# Reviewing a nanobody against a GatB/YqeY domain protein

A phenylalanine, the middle one of three along a short stretch of helix, marks the site studied here on a GatB/YqeY domain-containing protein from Bacteroidota. All structures and effects on binding came from a prediction model, and none was measured in a laboratory.

Target sequence: MSLKDMIYEDFFAAFKAQETDKKNFLSVIKGEIMNDIGRGTDPNDENVMKILKSVEKGLKETGTDQAKKELEYMASYMPELMSEEEVTKIVEGLIAEGKSDIGSIMKEFNSTYRGKADNGMVSNIVRSKLG

Starting nanobody: QVQLQESGGGLVQAGGSLRLSCAASGRTFGVNVMAWFRQTPGKEREFVAAIDLDLGTTLYADSVKGRLTISRGNAKNTVSLQMNVLKPDDTAVYYCAAFVSTRLGIYDYWGQGTQVTVSS

Backbone model:
């Protein structure tokens, strides 16, 4: 099921349940996807994610109670970054395998997990463990 | 400013059929979903069916699946509700609704309603 299809399904479910606030929020995202289609942009997961990230950024900058509620409505569509605990376990495993310098650990971590963790957090954990 | 006009309501025997129609007029730019709701006295308005005018996707309340069908009408910004195998429980005022979502705002418009009465 594509991201577009998940969003459309959730919009109509909110409509059926008369969840007006959620329906209205999802209708904005649905409208942006339809605008992309009208411009000839393929509504694949990559392009839909660009829309979602733009909306998320605006909501975080606004910071109102309504914006926080709307962030909850979209949370399931957004990628989750790895937690500090998850990264720590992996880094500890790499050190246990005998890797002992930040360059080799970062290279090995990113070979598997590129884009799935905050690079600054990963490097900080690596430095703290190589003591 | 969207005006909605329902038609097709009336009295029908149980097991019978009716076809409701709703036409949207006025500033209809951005109308992207049209829907039917119904209400009996003393109860909250309940969802019946919706259609996405851009995609053709439909959604139905569980209580009406297989008996009621929403579709686009032949005229621009018109939808219909084909109602088959009607039951006394379907007796209600049926409201058409239109939902507009644009960068300038989100607006919900409602018709005046049409009475459907199903006699046993």
């Amino acid at each position: 099921m594509s991201l577009k299809d998940m969003i459309y399904e959730d919009f109509f479910a909110a409509f059926k349940a008369q969840e007006t606030d959620k329906k209205n929020f999802l209708s904005v995202i649905k409208g942006e996807i339809m605008n992309d289609i009208g411009r000839g942009t393929d509504p694949n997961d990559e392009n839909v994610m660009k829309i979602l990230k733009s909306v998320e950024k605006g909501l975080k900058e606004t910071g109102t109670d309504q914006a926080k509620k709307e962030l909850e409505y979209m949370a399931s569509y957004m990628p989750e970054l790895m937690s500090e605990e998850e990264v720590t376990k992996i880094v500890e495993g790499l050190i246990a395998e005998g890797k002992s310098d930040i360059g080799s650990i970062m290279k090995e971590f990113n070979s598997t997990y590129r884009g799935k963790a905050d690079n600054g957090m990963v490097s900080n954990i690596v430095r703290s463990k190589l003591g | 400013q969207v005006q909605l006009q329902e038609s097709g309501g009336g009295l029908v025997q149980a097991g019978g059929s009716l076809r409701l129609s709703c036409a949207a007029s006025g500033r209809t730019f951005g109308v992207n979903v049209m829907a039917w709701f119904r209400q009996t006295p003393g109860k909250e308005r309940e969802f019946v069916a919706a259609i996405d005018l851009d995609l053709g996707t439909t959604l139905y309340a569980d209580s009406v699946k297989g008996r009621l069908t929403i579709s686009r009408g032949n005229a621009k910004n018109t939808v219909s509700l084909q109602m088959n195998v009607l039951k006394p429980d379907d007796t209600a005022v049926y409201y058409c609704a239109a939902f507009v979502s644009t960068r300038l705002g989100i607006y919900d418009y409602w018709g005046q309603g049409t009475q459907v009465t199903v006699s046993s």

Numbering runs sequentially along each chain, without an antibody scheme. Each candidate was built from and compared with the template, the best design up to that point.

## Glutamine in place of Leu59, tyrosine in place of Phe99

The starting nanobody could not be placed reliably, so its Leu59 (CDR2) and Phe99 (CDR3) had no known partners. Predicted affinity went down. The pose remained uncertain, leaving no contacts to explain why.

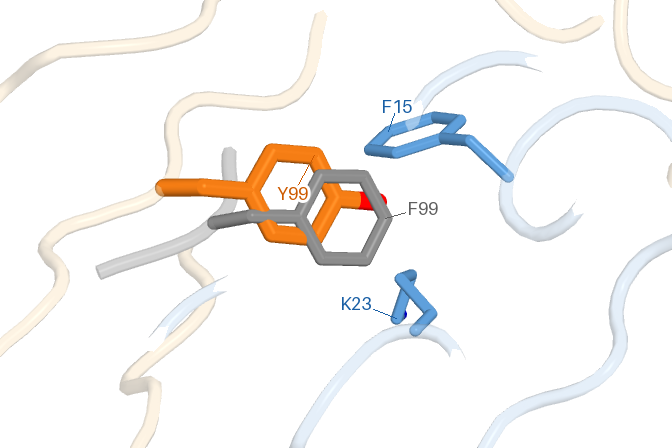
Tyrosine in place of Phe99 near target Phe15 and Lys23, with the old side chain gray, the new one orange and target residues blue. Each close-up shows one of several predicted models, with close polar atoms joined by dashes; the text counts only contacts that most of the models share.

## Phenylalanine in place of Leu59

This candidate enlarged the same unplaced CDR2 leucine alone. The change hurt predicted binding. The aromatic ring did not settle the pose, and the starting design remained the template.

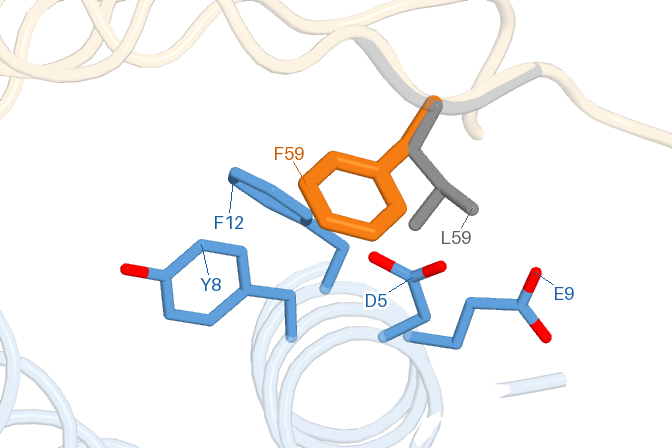
Phenylalanine in place of Leu59 near target Tyr8 and Phe12, with the old binder laid onto the new pose.

## Alanine in place of Asp52, leucine in place of Ser101

Neither Asp52 in CDR2 nor Ser101 in CDR3 had dependable contacts. The modelled grip loosened. Swapping these polar groups for hydrocarbon produced no trustworthy interface to interpret.

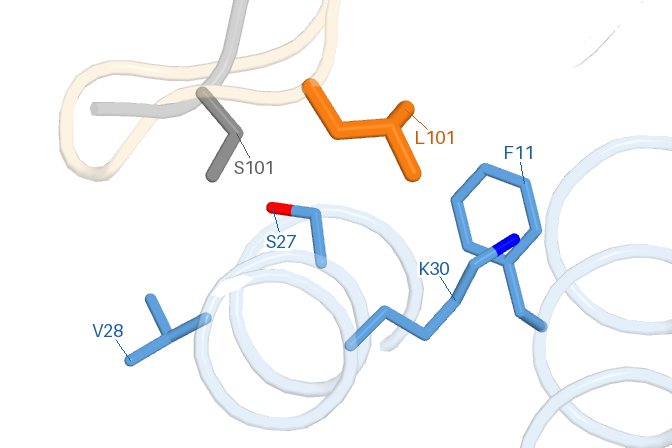
Leucine in place of Ser101 near target Ser27, Val28 and Lys30.

## Histidine in place of Phe99, alanine in place of Ser101

Both substitutions fell in CDR3, still without established partners. The prediction called for enhanced binding, and this candidate became the template.

A credible pose emerged. His99 lay against the target's Phe11, Phe15 and Lys23 and hydrogen-bonded to Lys23 and Ser27, while Ala101 only grazed Ser27. A ring with polar nitrogens plausibly suited this border between aromatic and polar surfaces, though neither substitution was tested alone.

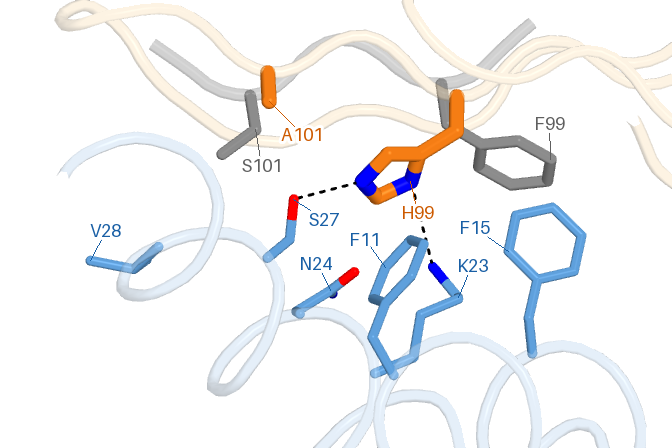
Histidine in place of Phe99 and alanine in place of Ser101, with target Phe11, Phe15, Lys23 and Ser27.

## Lysine in place of Val100

Val100 in CDR3 made no lasting contact with the target. Predicted affinity stayed about the same, and the template was kept. The lysine found no partner either, which probably explained the tolerance. Elsewhere, the binder's Ala50 reached target Phe12, and His99 lost its bond to target Lys23.

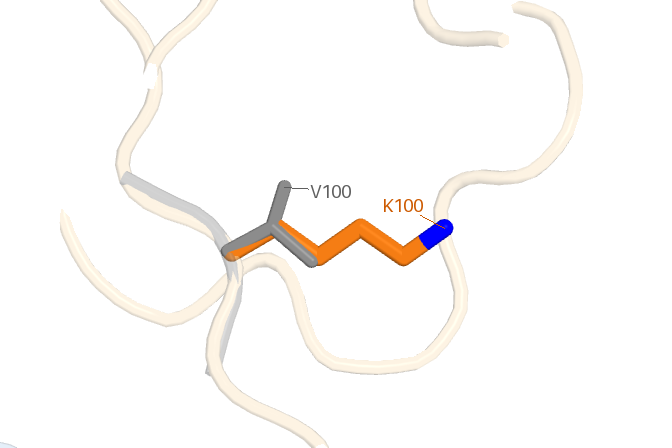
Lysine in place of Val100, with no target residue close enough to draw.

## Phenylalanine in place of Leu59, on the His99 template

Leu59 in CDR2 now rested against the target's Phe12 and Lys16. The change helped predicted binding and was carried forward.

Phe59 kept both partners and added Ala13, suggesting that the broader ring covered this helix better. The binder's Ala50 and Asp54 gained target Phe12 and Met34 respectively, while the His99 bond to target Lys23 and the Ile106 contact with target Val28 disappeared. The same substitution had lowered the prediction earlier, so its benefit apparently needed an established pose.

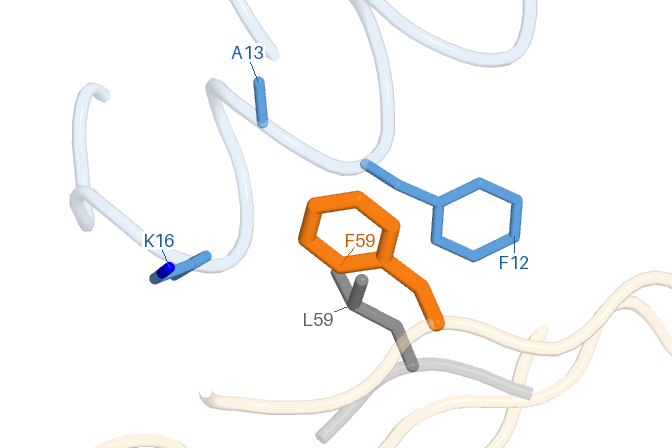
Phenylalanine in place of Leu59, with target Phe12, Ala13 and Lys16.

## Isoleucine in place of Leu55, serine in place of Ile106

Leu55 in CDR2 touched the target's Tyr8 and Met34, and Ile106 in CDR3 touched its Asn24. The modelled grip loosened sharply.

Ile55 kept Tyr8 but lost Met34, while Ser106 kept Asn24 and added a hydrogen bond to target Ser27. Branching nearer the backbone may have spoiled the fit at 55, although the smaller residue at 106 could also have contributed.

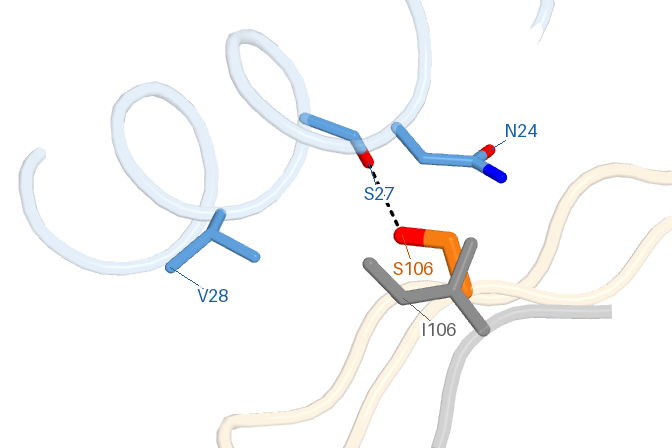
Serine in place of Ile106, with target Asn24, Ser27 and Val28.

## Lysine in place of Leu55, glutamate in place of His99

Leu55 spanned the target's Tyr8 and Met34, while His99 touched its Phe11 and hydrogen-bonded to its Ser27. The prediction was for greatly reduced binding.

Glu99 retained both contacts and formed a salt bridge with target Lys23. Lys55, however, lost Met34 and approached the like charge of target Lys4, and Phe59 lost target Ala13 and Lys16. Repulsion and poorer packing may have outweighed the new bridge.

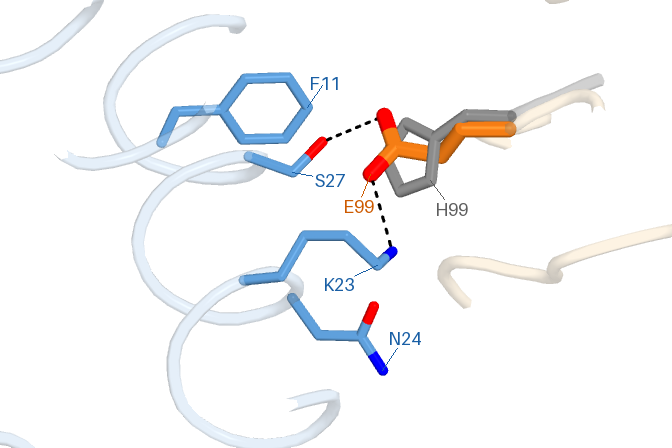
Glutamate in place of His99, with target Phe11, Lys23 and Ser27.

## Serine in place of Ala101, leucine in place of Ile106

In CDR3, Ala101 brushed the target's Ser27 and Ile106 met its Asn24. Predicted affinity was essentially unchanged, so the template stood. Ser101 remained marginal, Leu106 added Ser27, and His99 regained its bond to target Lys23. These conservative substitutions added contacts without evident benefit.

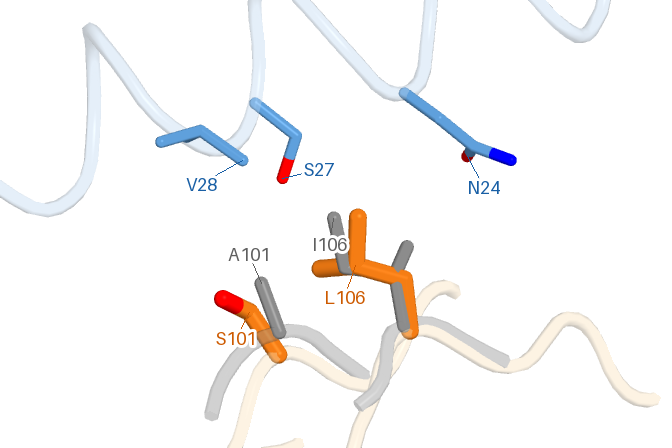
Leucine in place of Ile106 and serine in place of Ala101, with target Asn24, Ser27 and Val28.

## Proline in place of Arg103, alanine in place of Ile106

Arg103 in CDR3 formed a salt bridge with the target's Glu32, and Ile106 lay against its Asn24. The pair hurt predicted binding. Pro103 had no consistent partner, while Ala106 stayed against Asn24 and added a backbone hydrogen bond to it. The lost bridge and the shorter side chain were both possible causes.

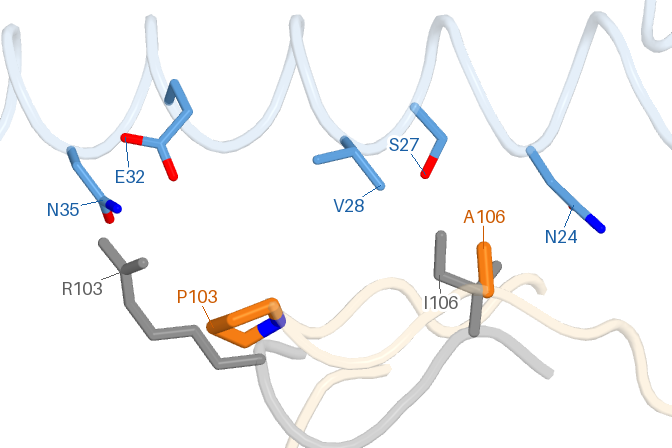
Alanine in place of Ile106 and proline in place of Arg103, with target Asn24 and Glu32.

## Tryptophan in place of Ala35, methionine in place of Asp52

Ala35 in CDR1 touched the target's Phe15. Asp52 in CDR2 touched its Phe12 and formed a salt bridge with its Lys30. The modelled grip became much looser.

Trp35 still met Phe15, and Met52 touched target Tyr8, Phe12 and Lys30 without the bridge. The binder's Phe37 lost target Phe15 and Gln18, and Val33 lost Phe12, although Asp62 gained a bridge to target Lys16. Crowding by tryptophan, the missing charge at 52, or both were likely responsible.

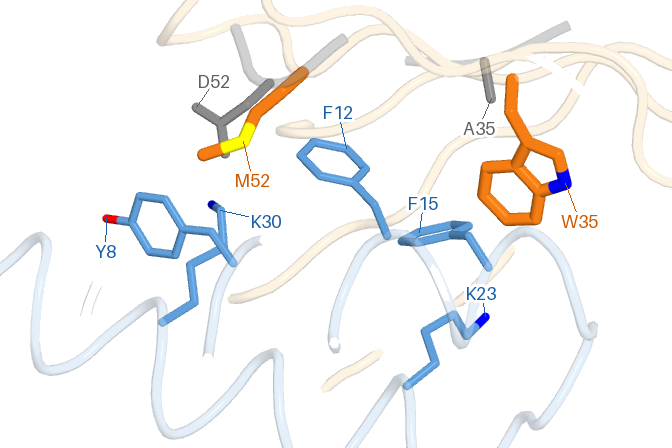
Methionine in place of Asp52 and tryptophan in place of Ala35, with target Phe12, Phe15 and Lys30.

## Proline in place of Arg103, glutamine in place of Ile106

The template's Arg103 still paired with target Glu32, and its Ile106 with target Asn24. The prediction pointed to enhanced binding, and both substitutions were carried forward.

Pro103 gave up the bridge, and Gln106 kept Asn24. The binder also lost Val33's contact with target Phe12 and Arg45's backbone bond to target Gln18, so the contacts did not explain the gain. Only position 106 distinguished this candidate from the proline and alanine pair, and a longer polar side chain perhaps suited the asparagine better. Proline's own contribution remained unknown.

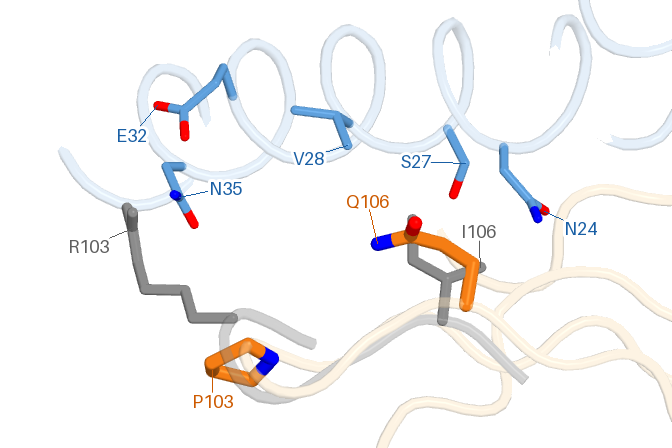
Glutamine in place of Ile106 and proline in place of Arg103, with target Asn24 and Glu32.

## Proline in place of Asp54, leucine in place of Phe59

In CDR2, Asp54 touched the target's Met34, and Phe59 covered its Phe12, Ala13 and Lys16. Predicted affinity fell steeply. Pro54 kept Met34, but Leu59 lost Ala13. That fitted the ring's earlier advantage in this pose, though proline may also have strained the loop.

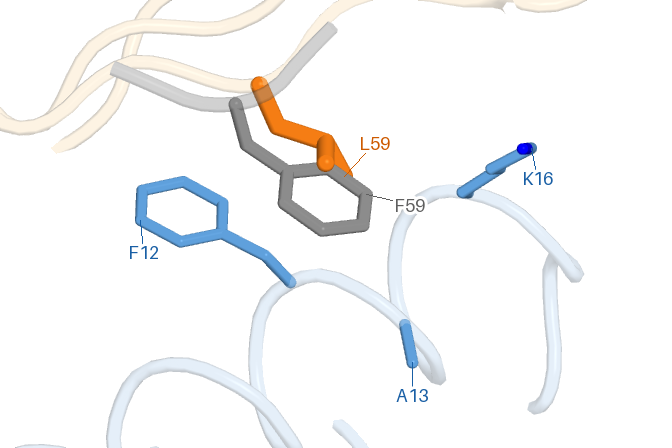
Leucine in place of Phe59, with target Phe12, Ala13 and Lys16.

## Proline in place of Gln106

Gln106 in CDR3 lay against the target's Asn24. The change hurt predicted binding badly. Yet Pro106 touched both Asn24 and Ser27, and the Val33 and Arg45 contacts returned. Proline's restricted backbone or lack of a polar group may have mattered more than those additions.

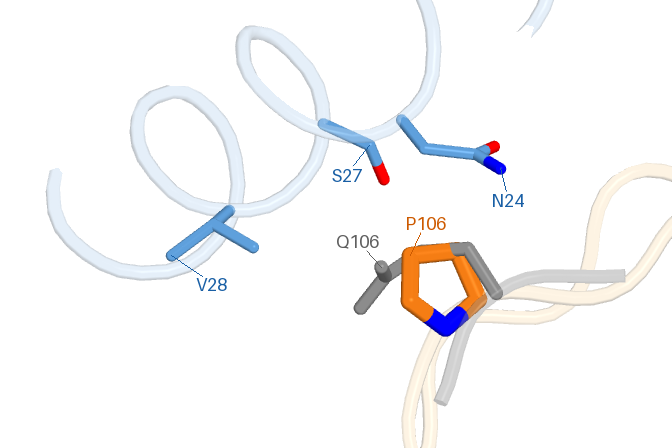
Proline in place of Gln106, with target Asn24, Ser27 and Val28.

## Glutamate in place of Asp108

Asp108 in CDR3 formed a salt bridge with the target's Lys23. The modelled grip weakened. Glu108 preserved the bridge and also lay against the lysine, so no lost contact accounted for the decline. The shorter, less flexible aspartate may have positioned the charge better.

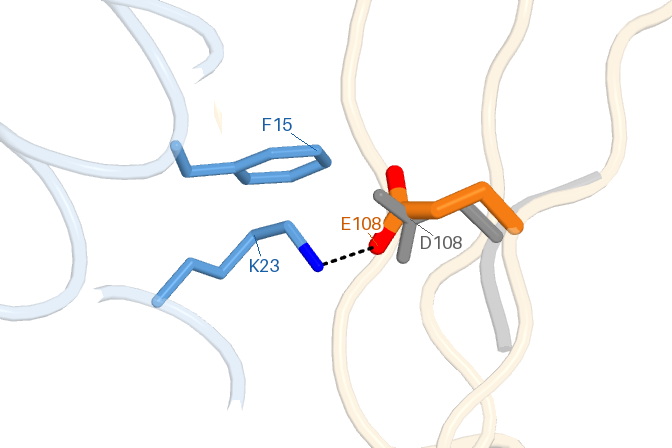
Glutamate in place of Asp108, with target Phe15 and Lys23.

## Tyrosine in place of Asp52, methionine in place of Leu55

In CDR2, Asp52 touched the target's Tyr8 and bridged to its Lys30, while Leu55 met Tyr8 and Met34. The prediction was for far weaker binding. The nanobody could no longer be placed reliably. Removing the charge and reshaping the neighbouring leucine probably unsettled this loop, but the two effects could not be separated.

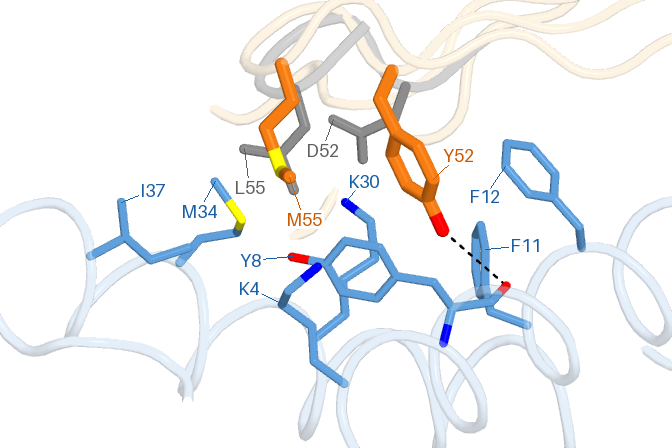
Tyrosine in place of Asp52 and methionine in place of Leu55, with target Tyr8, Lys30 and Met34.

## The resulting design and the target's preferences

The best design carried Phe59, His99, Ala101, Pro103 and Gln106. Its predicted binding was far better than the start's, with moderate confidence in the interface.

Final nanobody: QVQLQESGGGLVQAGGSLRLSCAASGRTFGVNVMAWFRQTPGKEREFVAAIDLDLGTTFYADSVKGRLTISRGNAKNTVSLQMNVLKPDDTAVYYCAAHVATPLGQYDYWGQGTQVTVSS

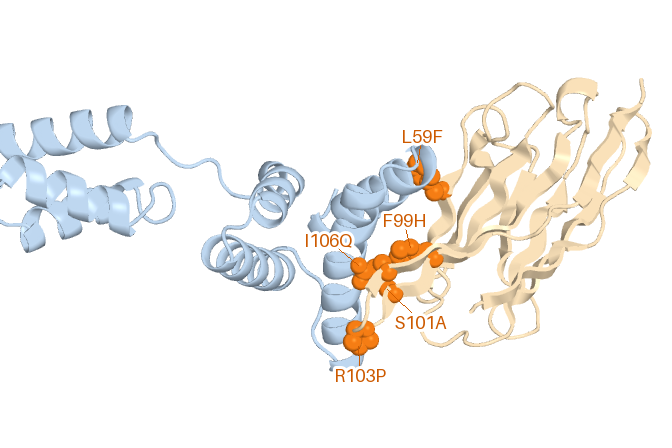
The whole final complex, with the target pale blue, the binder pale orange and side chains that differ from the start as orange spheres.

The predictions favored hydrophobic cover for the target's aromatic helix. The binder's Val33, Ala35 and framework Phe37 gathered around target Phe15, Ala50 met Phe12, and framework Phe47 met Lys16. Once the pose was established, an aromatic ring at 59 served better than leucine. Leu55 spanned target Tyr8 and Met34, and every candidate that replaced it fared much worse, though always alongside another substitution.

Around that core, the predictions favored polar side chains: histidine at 99 between target Phe11 and Ser27, glutamine at 106 beside target Asn24, and aspartates at 52 and 108 facing target Lys30 and Lys23. Position 100 tolerated lysine, and the bridge from 103 proved dispensable.

The clearest substitutions to avoid were proline at 106 and glutamate at 108. Paired substitutions also cast suspicion on bulk at 35, positive charge at 55, proline at 54 and loss of the acid at 52. Extra contacts alone were a poor guide to predicted affinity.